Changing a minibinder against a DUF4431 domain

The target is a DUF4431 domain-containing protein from the Telluria group.

Target sequence: MRKFMRVLIVGLFCLCTSAKSSELSDVSMVQLISNPQQYDGKPIRLIAFLNLEFEGNALYLHREDFDKSILSNAVWISLDDQQLRASRKLSKGYVLVEGIFNAKDRGHFGMFSGSIERVTRLQSWERKKK

Starting binder: SISTKGKSEEELEELTREFERDSREALIKMLVRAGLSEEEAAARVDAQFAKVDFAGYLLRVYGD

Predicted starting complex, target first:
Amino acid sequence: MRKFMRVLIVGLFCLCTSAKSSELSDVSMVQLISNPQQYDGKPIRLIAFLNLEFEGNALYLHREDFDKSILSNAVWISLDDQQLRASRKLSKGYVLVEGIFNAKDRGHFGMFSGSIERVTRLQSWERKKK
Amino acid sequence: SISTKGKSEEELEELTREFERDSREALIKMLVRAGLSEEEAAARVDAQFAKVDFAGYLLRVYGD
């Protein structure tokens, strides 16, 4: 009786063909804040001004948006404790960020234009000094 | 800058109260600048702060 082997092979092929991976998209803060639903759930890479502050972790379009609390020109950034400890020296500077955009999460106070979660890269984008 | 190194339990408790007070003031100001009334800003900040372990945050982020 060879009927049981044929059923298992078909099941495996169906699972393999339904899996797709998303490519990392280079985006600007302007694209995110102008059309957040377009990037919802997508892996993205961007450059922005970082502020790390208790309950105020965010990426801003420009330094002046941070200075003037223009929160609609910013997105929340979700970091775990280890990431926060490793990254606090980057605060109040420009950074490269890679993570998943979530258009539905507007931060702890609901004022930001989305959030970046599951951050896989966070590094300085400042000009090196001698 | 904030440091928890070498502090007694009493010193850490005082640092934590200071941190909470200063953070509350700063976040209310940020939300008011963003367009909320002072009353609504305070309500949102106080609701969020009710969920926070301030001492734990300081030790995890500013500890060794």

All structures here were predicted and all effects on binding were judged from those models, so nothing was measured.

Mutant 1 combined L31->K and V52->I in the binder. L31, in helix 1, had rested on target F109, and V52, in a loop, on target F54. The pair probably impaired binding severely, and the starting design remained the running best. No reliable complex emerged. A charge beside an aromatic ring that leucine used to cover is a plausible problem, but the two changes were not separated.

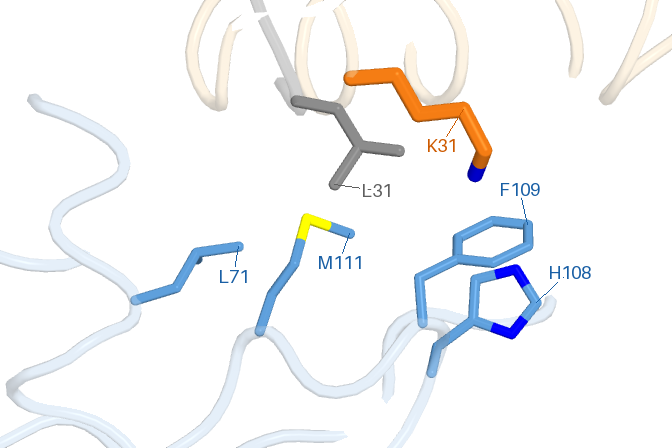
Binder L31->K near target L71, H108, F109 and M111, with the old side chain gray, the new one orange and the target's residues blue. Dashes in these pictures mark polar contacts in a single prediction; only those that persist from model to model count as bonds in the text.

Mutant 2 carried A26->L and R60->L. A26, in helix 1, had no consistent target contact, while R60, in helix 3, lay against target D81, formed a salt bridge with it and made a backbone hydrogen bond to target R85. Honestly, this looked like a wash in the predictions, and it was not kept. L26 only grazed target E53, and L60 stayed against D81 without either polar interaction. The salt bridge therefore seemed dispensable, at least in this combination.

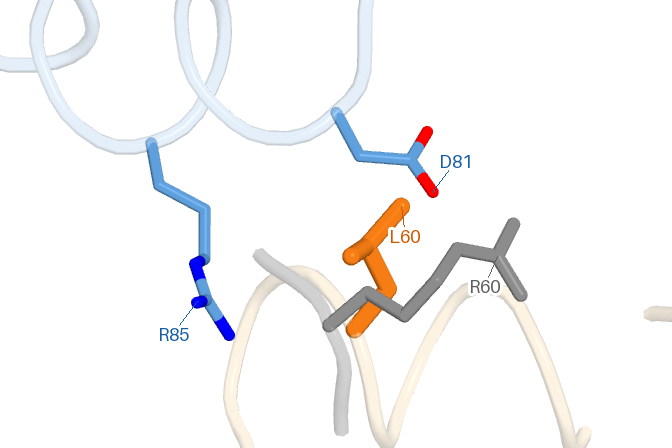
Binder R60->L beside target D81 and R85.

Mutant 3 paired F54->W with R60->F, both in helix 3. The binder's F54 had touched the target's own F54, and R60 had engaged target D81 and R85. This was a predicted loss for binding and was dropped. W54 kept its partner, but F60 lay on target L84 instead, and binder V61 and Y62 lost their contacts with target L84 and R88. The bulkier rings may have displaced the end of the binder.

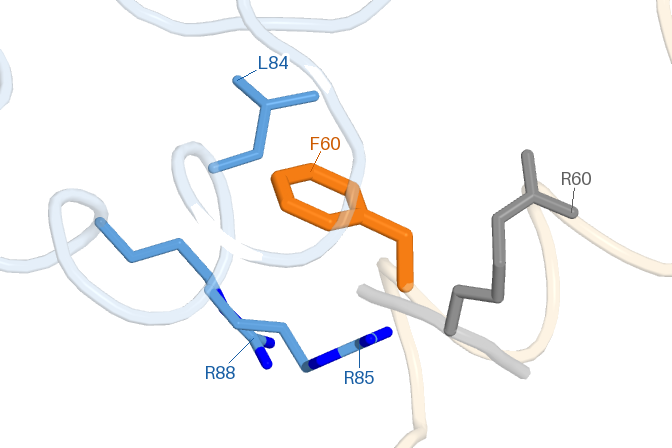
Binder R60->F near target L84, R85 and R88, with the old binder laid onto the new pose.

Mutant 4 had only R60->Q, replacing the salt-bridge partner of target D81. With it, the binder was predicted to grip far worse, so R60 stayed. The model gave no trustworthy pose. Lost charge is the tempting explanation, but uncharged leucine had been tolerated in mutant 2, so the contacts did not explain this result.

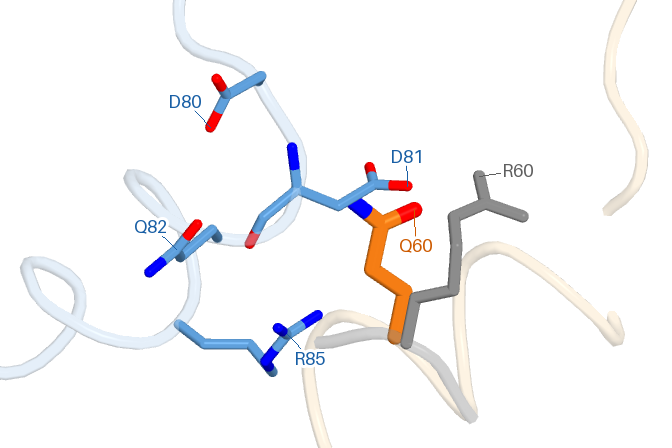
Binder R60->Q near target D80, D81, Q82 and R85, with the mutant laid onto the earlier design's pose.

Mutant 5 made L36->R in the loop after helix 1, where leucine had leaned on target M111. The change probably impaired binding and was discarded. R36 still reached M111, but binder Q48 no longer lay against target H108. Methionine offers a charged group little, so leucine was likely the better match.

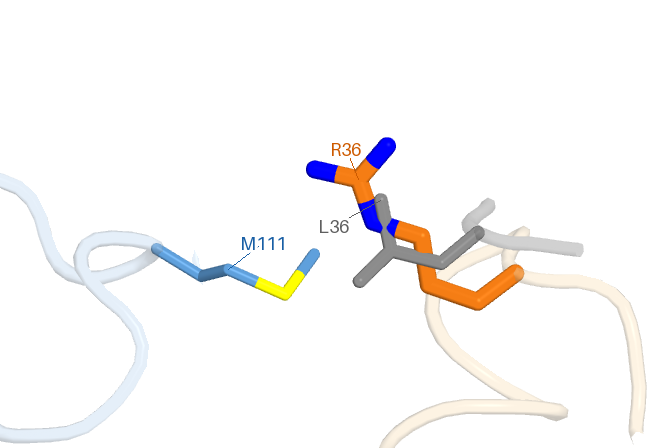
Binder L36->R next to target M111.

Mutant 6 brought together V52->Y and R60->Y, at positions that had touched target F54 and target D81 and R85, respectively. The modelled complex looked like a step backward, and neither change was kept. Y52 retained target F54 and added contact and a hydrogen bond with target E55. The tyrosine at binder position 60 stayed on D81 without a salt bridge, while binder V61 lost its backbone hydrogen bond to target R88. As in mutant 3, a ring at 60 may have unsettled its neighbors.

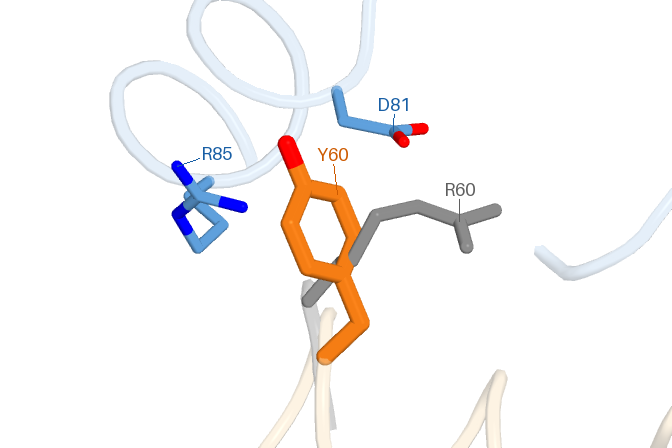
Binder R60->Y beside target D81 and R85.

Mutant 7 made two changes in helix 2, R44->T and F49->L. R44 had hydrogen-bonded to the backbone of target F109, and F49 had sat against target F54. The combination was a computed loss for binding and was set aside. Both new residues touched the same partners, but the hydrogen bond was gone, and binder Q48 no longer rested on target H108. Threonine was probably too short to replace arginine's bond, though the smaller leucine may also have cost something.

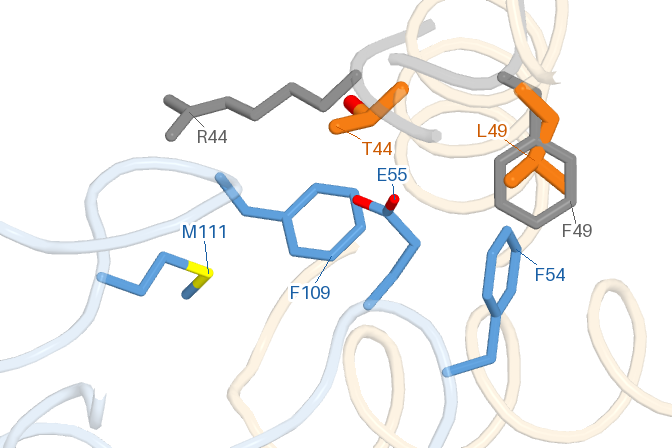
Binder F49->L and R44->T with target F54, E55, F109 and M111.

Mutant 8 combined L31->P with Y62->F. L31 had covered target F109, and Y62, in the binder's tail, had lain on target R88. With these changes, the predicted grip was much weaker, and the running best stood. No dependable pose was found. Proline removes a backbone hydrogen-bond donor and could have distorted helix 1, although the lost tyrosine hydroxyl could not be ruled out.

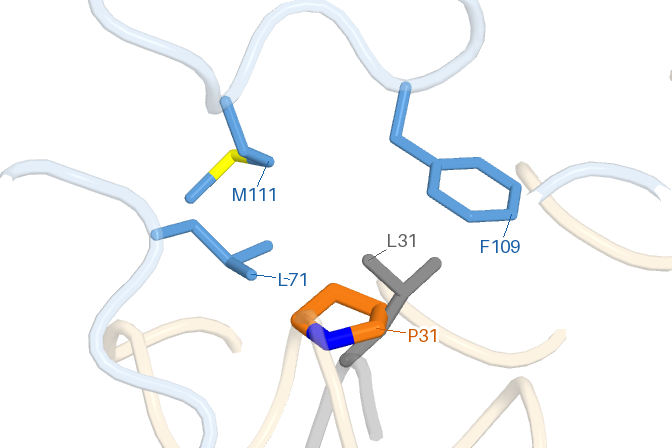
Binder L31->P near target L71, F109 and M111.

Mutant 9 carried A34->L and Y62->H. A34, in helix 1, had touched target L71, and Y62 target R88. The pair probably impaired binding and went no further. L34 kept L71 and, along with binder L31, reached target M111, but binder L36 lost that contact. H62 hardly met R88. The larger leucine may simply have traded contacts with L36 while the smaller ring covered less of the arginine.

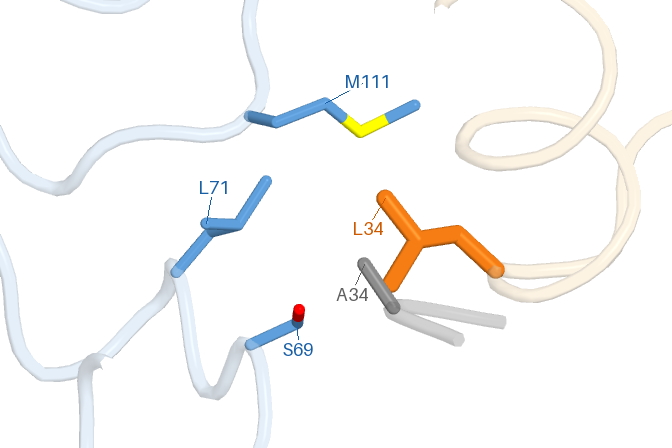
Binder A34->L among target S69, L71 and M111.

Mutant 10 had R33->P and Y57->L. R33, in helix 1, had only brushed target D67, K68 and S69, while Y57, in helix 3, had rested on target F54. Honestly, the prediction looked like a wash, so the starting design stayed. P33 skimmed K68 and S69, and L57 held on to F54. Binder M30 gained a backbone hydrogen bond to target S69, while binder F19 and S23 left target F54. Gains and losses may have cancelled.

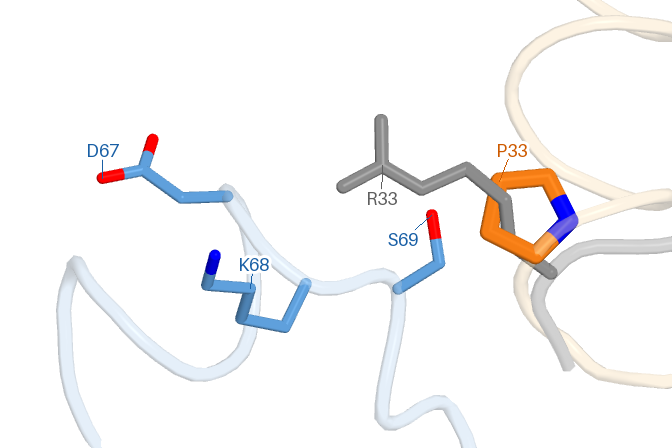
Binder R33->P facing target D67, K68 and S69.

Mutant 11 joined Q48->Y to V61->W. Q48, in helix 2, had hydrogen-bonded to target E55 and H108 and also touched F109. V61, in helix 3, had contacted target L84 and made a backbone hydrogen bond to target R88. This was a heavy predicted loss for binding and was rejected. There was no convincing pose to inspect, but either large ring could have crowded a site that suited the smaller residue.

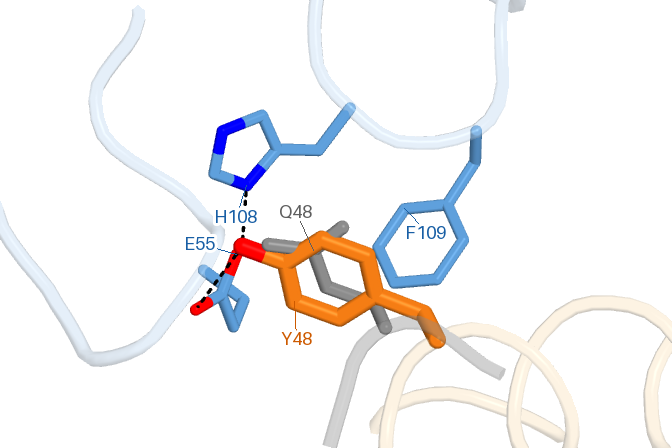
Binder Q48->Y near target E55, H108 and F109.

Mutant 12 made just A26->K, at a helix 1 position with no lasting target contact. With it, the binder gripped better in the model, and this became the running best. K26 formed a salt bridge with target E53. Lysine apparently supplied both the reach and the complementary charge, whereas leucine in mutant 2 had only grazed that glutamate.

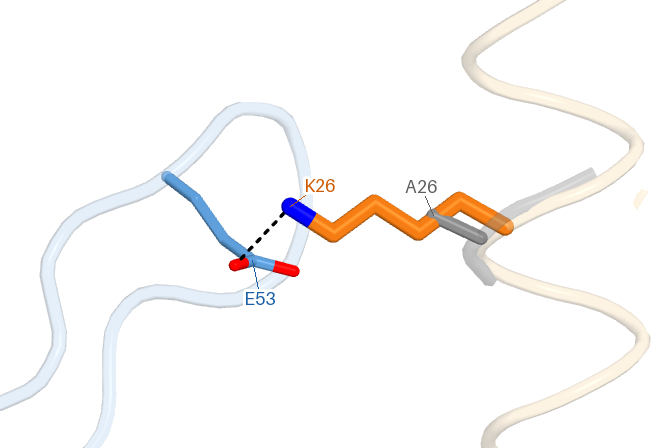
Binder A26->K opposite target E53.

Mutant 13 added L36->S to the new running best, replacing the leucine on target M111. It probably impaired binding, so L36 stayed. S36 had no stable target contact, binder M30 came off target F109, and binder Q48 lost its hold on target H108. Taken with mutant 5, this suggested that a hydrophobic residue here helped seat the binder on the whole neighboring loop of the target.

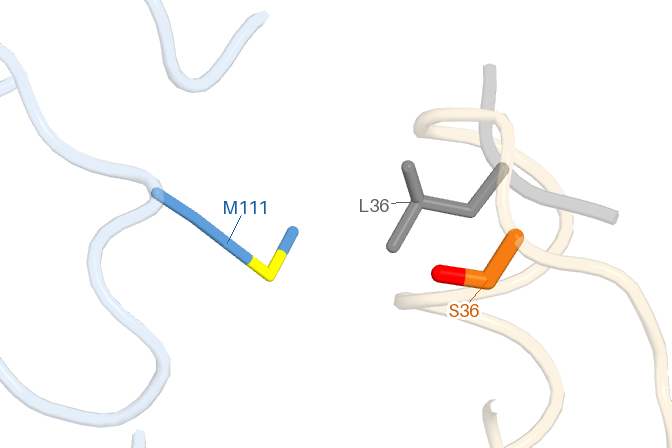
Binder L36->S near target M111.

Mutant 14 combined R33->K and F54->P. In the running best, R33 had lain against target K68 and S69, and binder F54 against target F54. This one looked like an improvement in the predictions, and both changes were carried forward. K33 hydrogen-bonded to the backbone of target D67, binder M30 gained a backbone hydrogen bond to target S69, and P54 still touched target F54. The new bonds may have helped, and proline often suits the start of a helix, but neither change was tested alone.

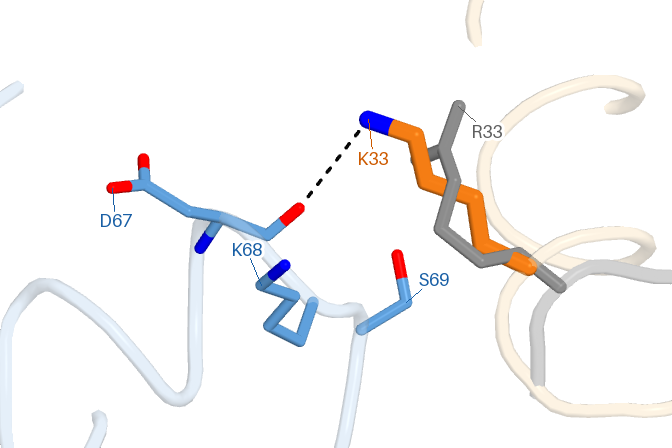
Binder R33->K with target D67, K68 and S69.

Mutant 15 carried F19->E and G63->R. F19, in helix 1, had sat on target F54, while G63, in the tail, had no regular partner. The pair was a large computed loss for binding and was dropped. E19 made no consistent contact, R63 only brushed target R88, and binder V61 no longer lay against R88. Removing an aromatic contact and bringing positive charge toward the target's arginines could both have hurt.

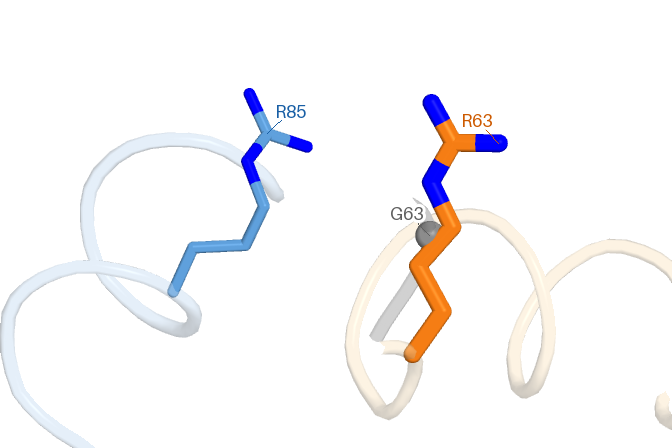
Binder G63->R near target R85.

Mutant 16 paired K26->Y with F49->M. K26 had only lightly touched target E53 in the running best's model, and F49 had rested on target F54. With this pair, the binder was predicted to grip far worse, and the running best was unchanged. No credible complex formed. Tyrosine gave up the charge that complemented E53 and methionine gave up a ring, so either might have been responsible.

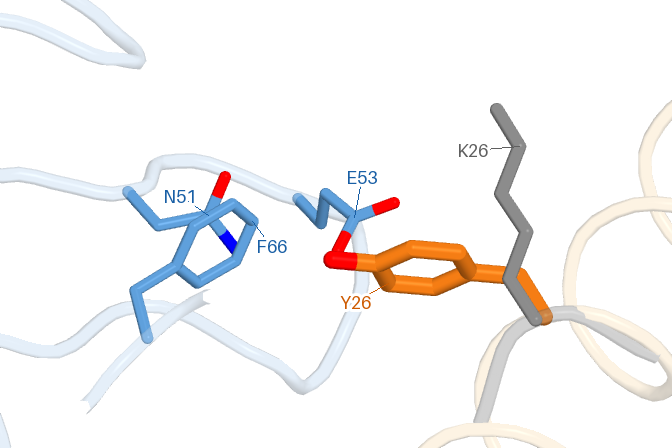
Binder K26->Y near target N51, E53 and F66, with the mutant laid onto the earlier design's pose.

Mutant 17 had L31->M and V61->D. L31 had touched target F109, and V61 by now contacted target D81, L84 and R88. The changes probably impaired binding badly and were not kept. M31 stayed on F109 and D61 formed a salt bridge with R88, but binder M30 and V45 came off F109, and binder R60 lost its backbone hydrogen bond to target R85. The new ion pair may have been poor compensation for putting an acid where valine had met L84 and the acidic D81.

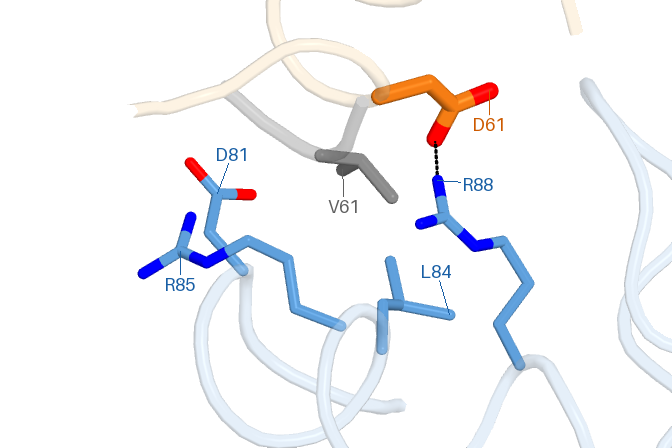
Binder V61->D among target D81, L84, R85 and R88.

Mutant 18 made R60->A and G63->P. R60 had held its salt bridge to target D81 and backbone hydrogen bond to target R85, while G63 had no settled contact. Honestly, the modelled result looked like an improvement, and it became the running best. A60 gave up the salt bridge but kept the D81 contact and the backbone bond. P63 lay against R85, and binder F49 picked up target E55. Proline may have stiffened the tail against the target, though the credit could not be divided.

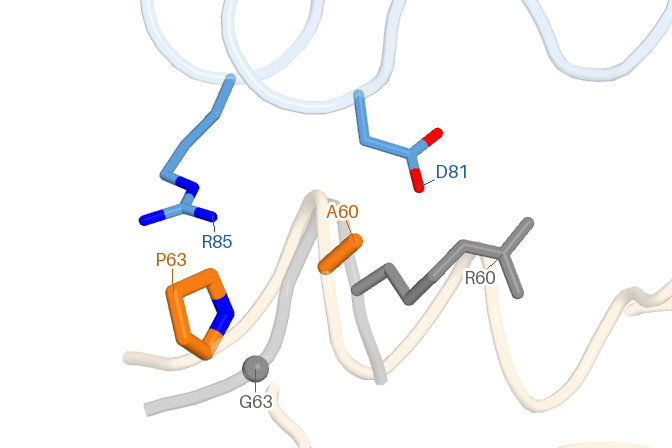
Binder R60->A and G63->P with target D81 and R85.

Mutant 19 combined V45->Y and Q48->K in helix 2. Both old residues had touched target F109, and Q48 had also hydrogen-bonded to target E55 and H108. This was a steep predicted loss for binding and was discarded. Y45 scarcely reached F109, and K48 touched only H108, with neither hydrogen bond. Glutamine can both donate and accept hydrogen bonds, which lysine cannot, and tyrosine may have been too large for valine's place.

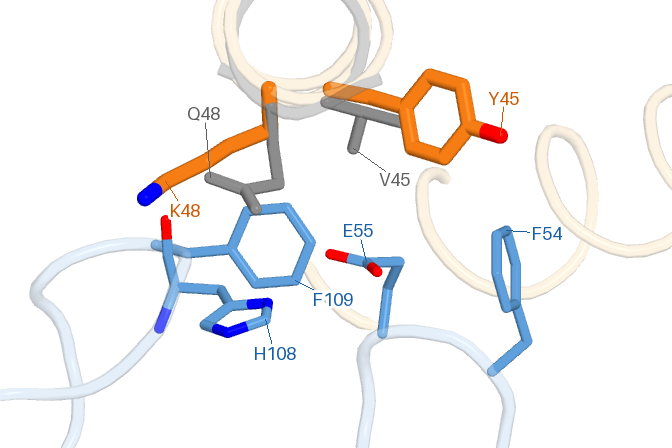
Binder Q48->K and V45->Y near target F54, E55, H108 and F109.

The best design overall was mutant 18, carrying A26->K, R33->K, F54->P, R60->A and G63->P. It was predicted to bind far better than the start, with a confidently modelled interface.

Final binder: SISTKGKSEEELEELTREFERDSREKLIKMLVKAGLSEEEAAARVDAQFAKVDPAGYLLAVYPD

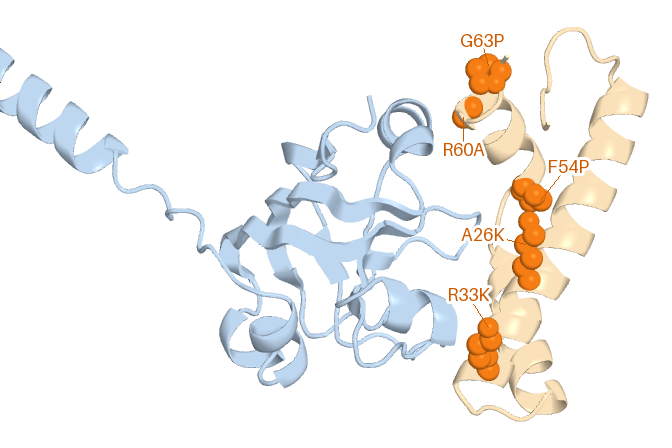
The whole final complex, with the target pale blue, the binder pale orange and side chains that differ from the start as orange spheres.

For this target, the predictions favored hydrophobic cover on two phenylalanines. Binder F19, F49, V52, P54 and Y57 surrounded target F54, and binder L27, M30, L31 and V45 covered target F109. Beside them, binder A34 met target L71 and L36 met target M111. The favored polar residues were lysine at binder 26 for target E53, lysine at 33 for the D67 backbone, arginine at 44 for the F109 backbone, and glutamine at 48 for E55 and H108. Against target D81, L84, R85 and R88, the models preferred the largely nonpolar run of binder A60, V61, Y62 and P63.

The predictions argued most directly against arginine or serine at binder 36 and glutamine at 60. With less certainty, because the changes came in pairs, they also disfavored charges at 19, 31, 61 and 63, proline at 31, and large rings at 26, 45, 48, 52, 60 and 61. A new salt bridge or hydrogen bond was no guarantee of better predicted binding when existing contacts were lost along the way.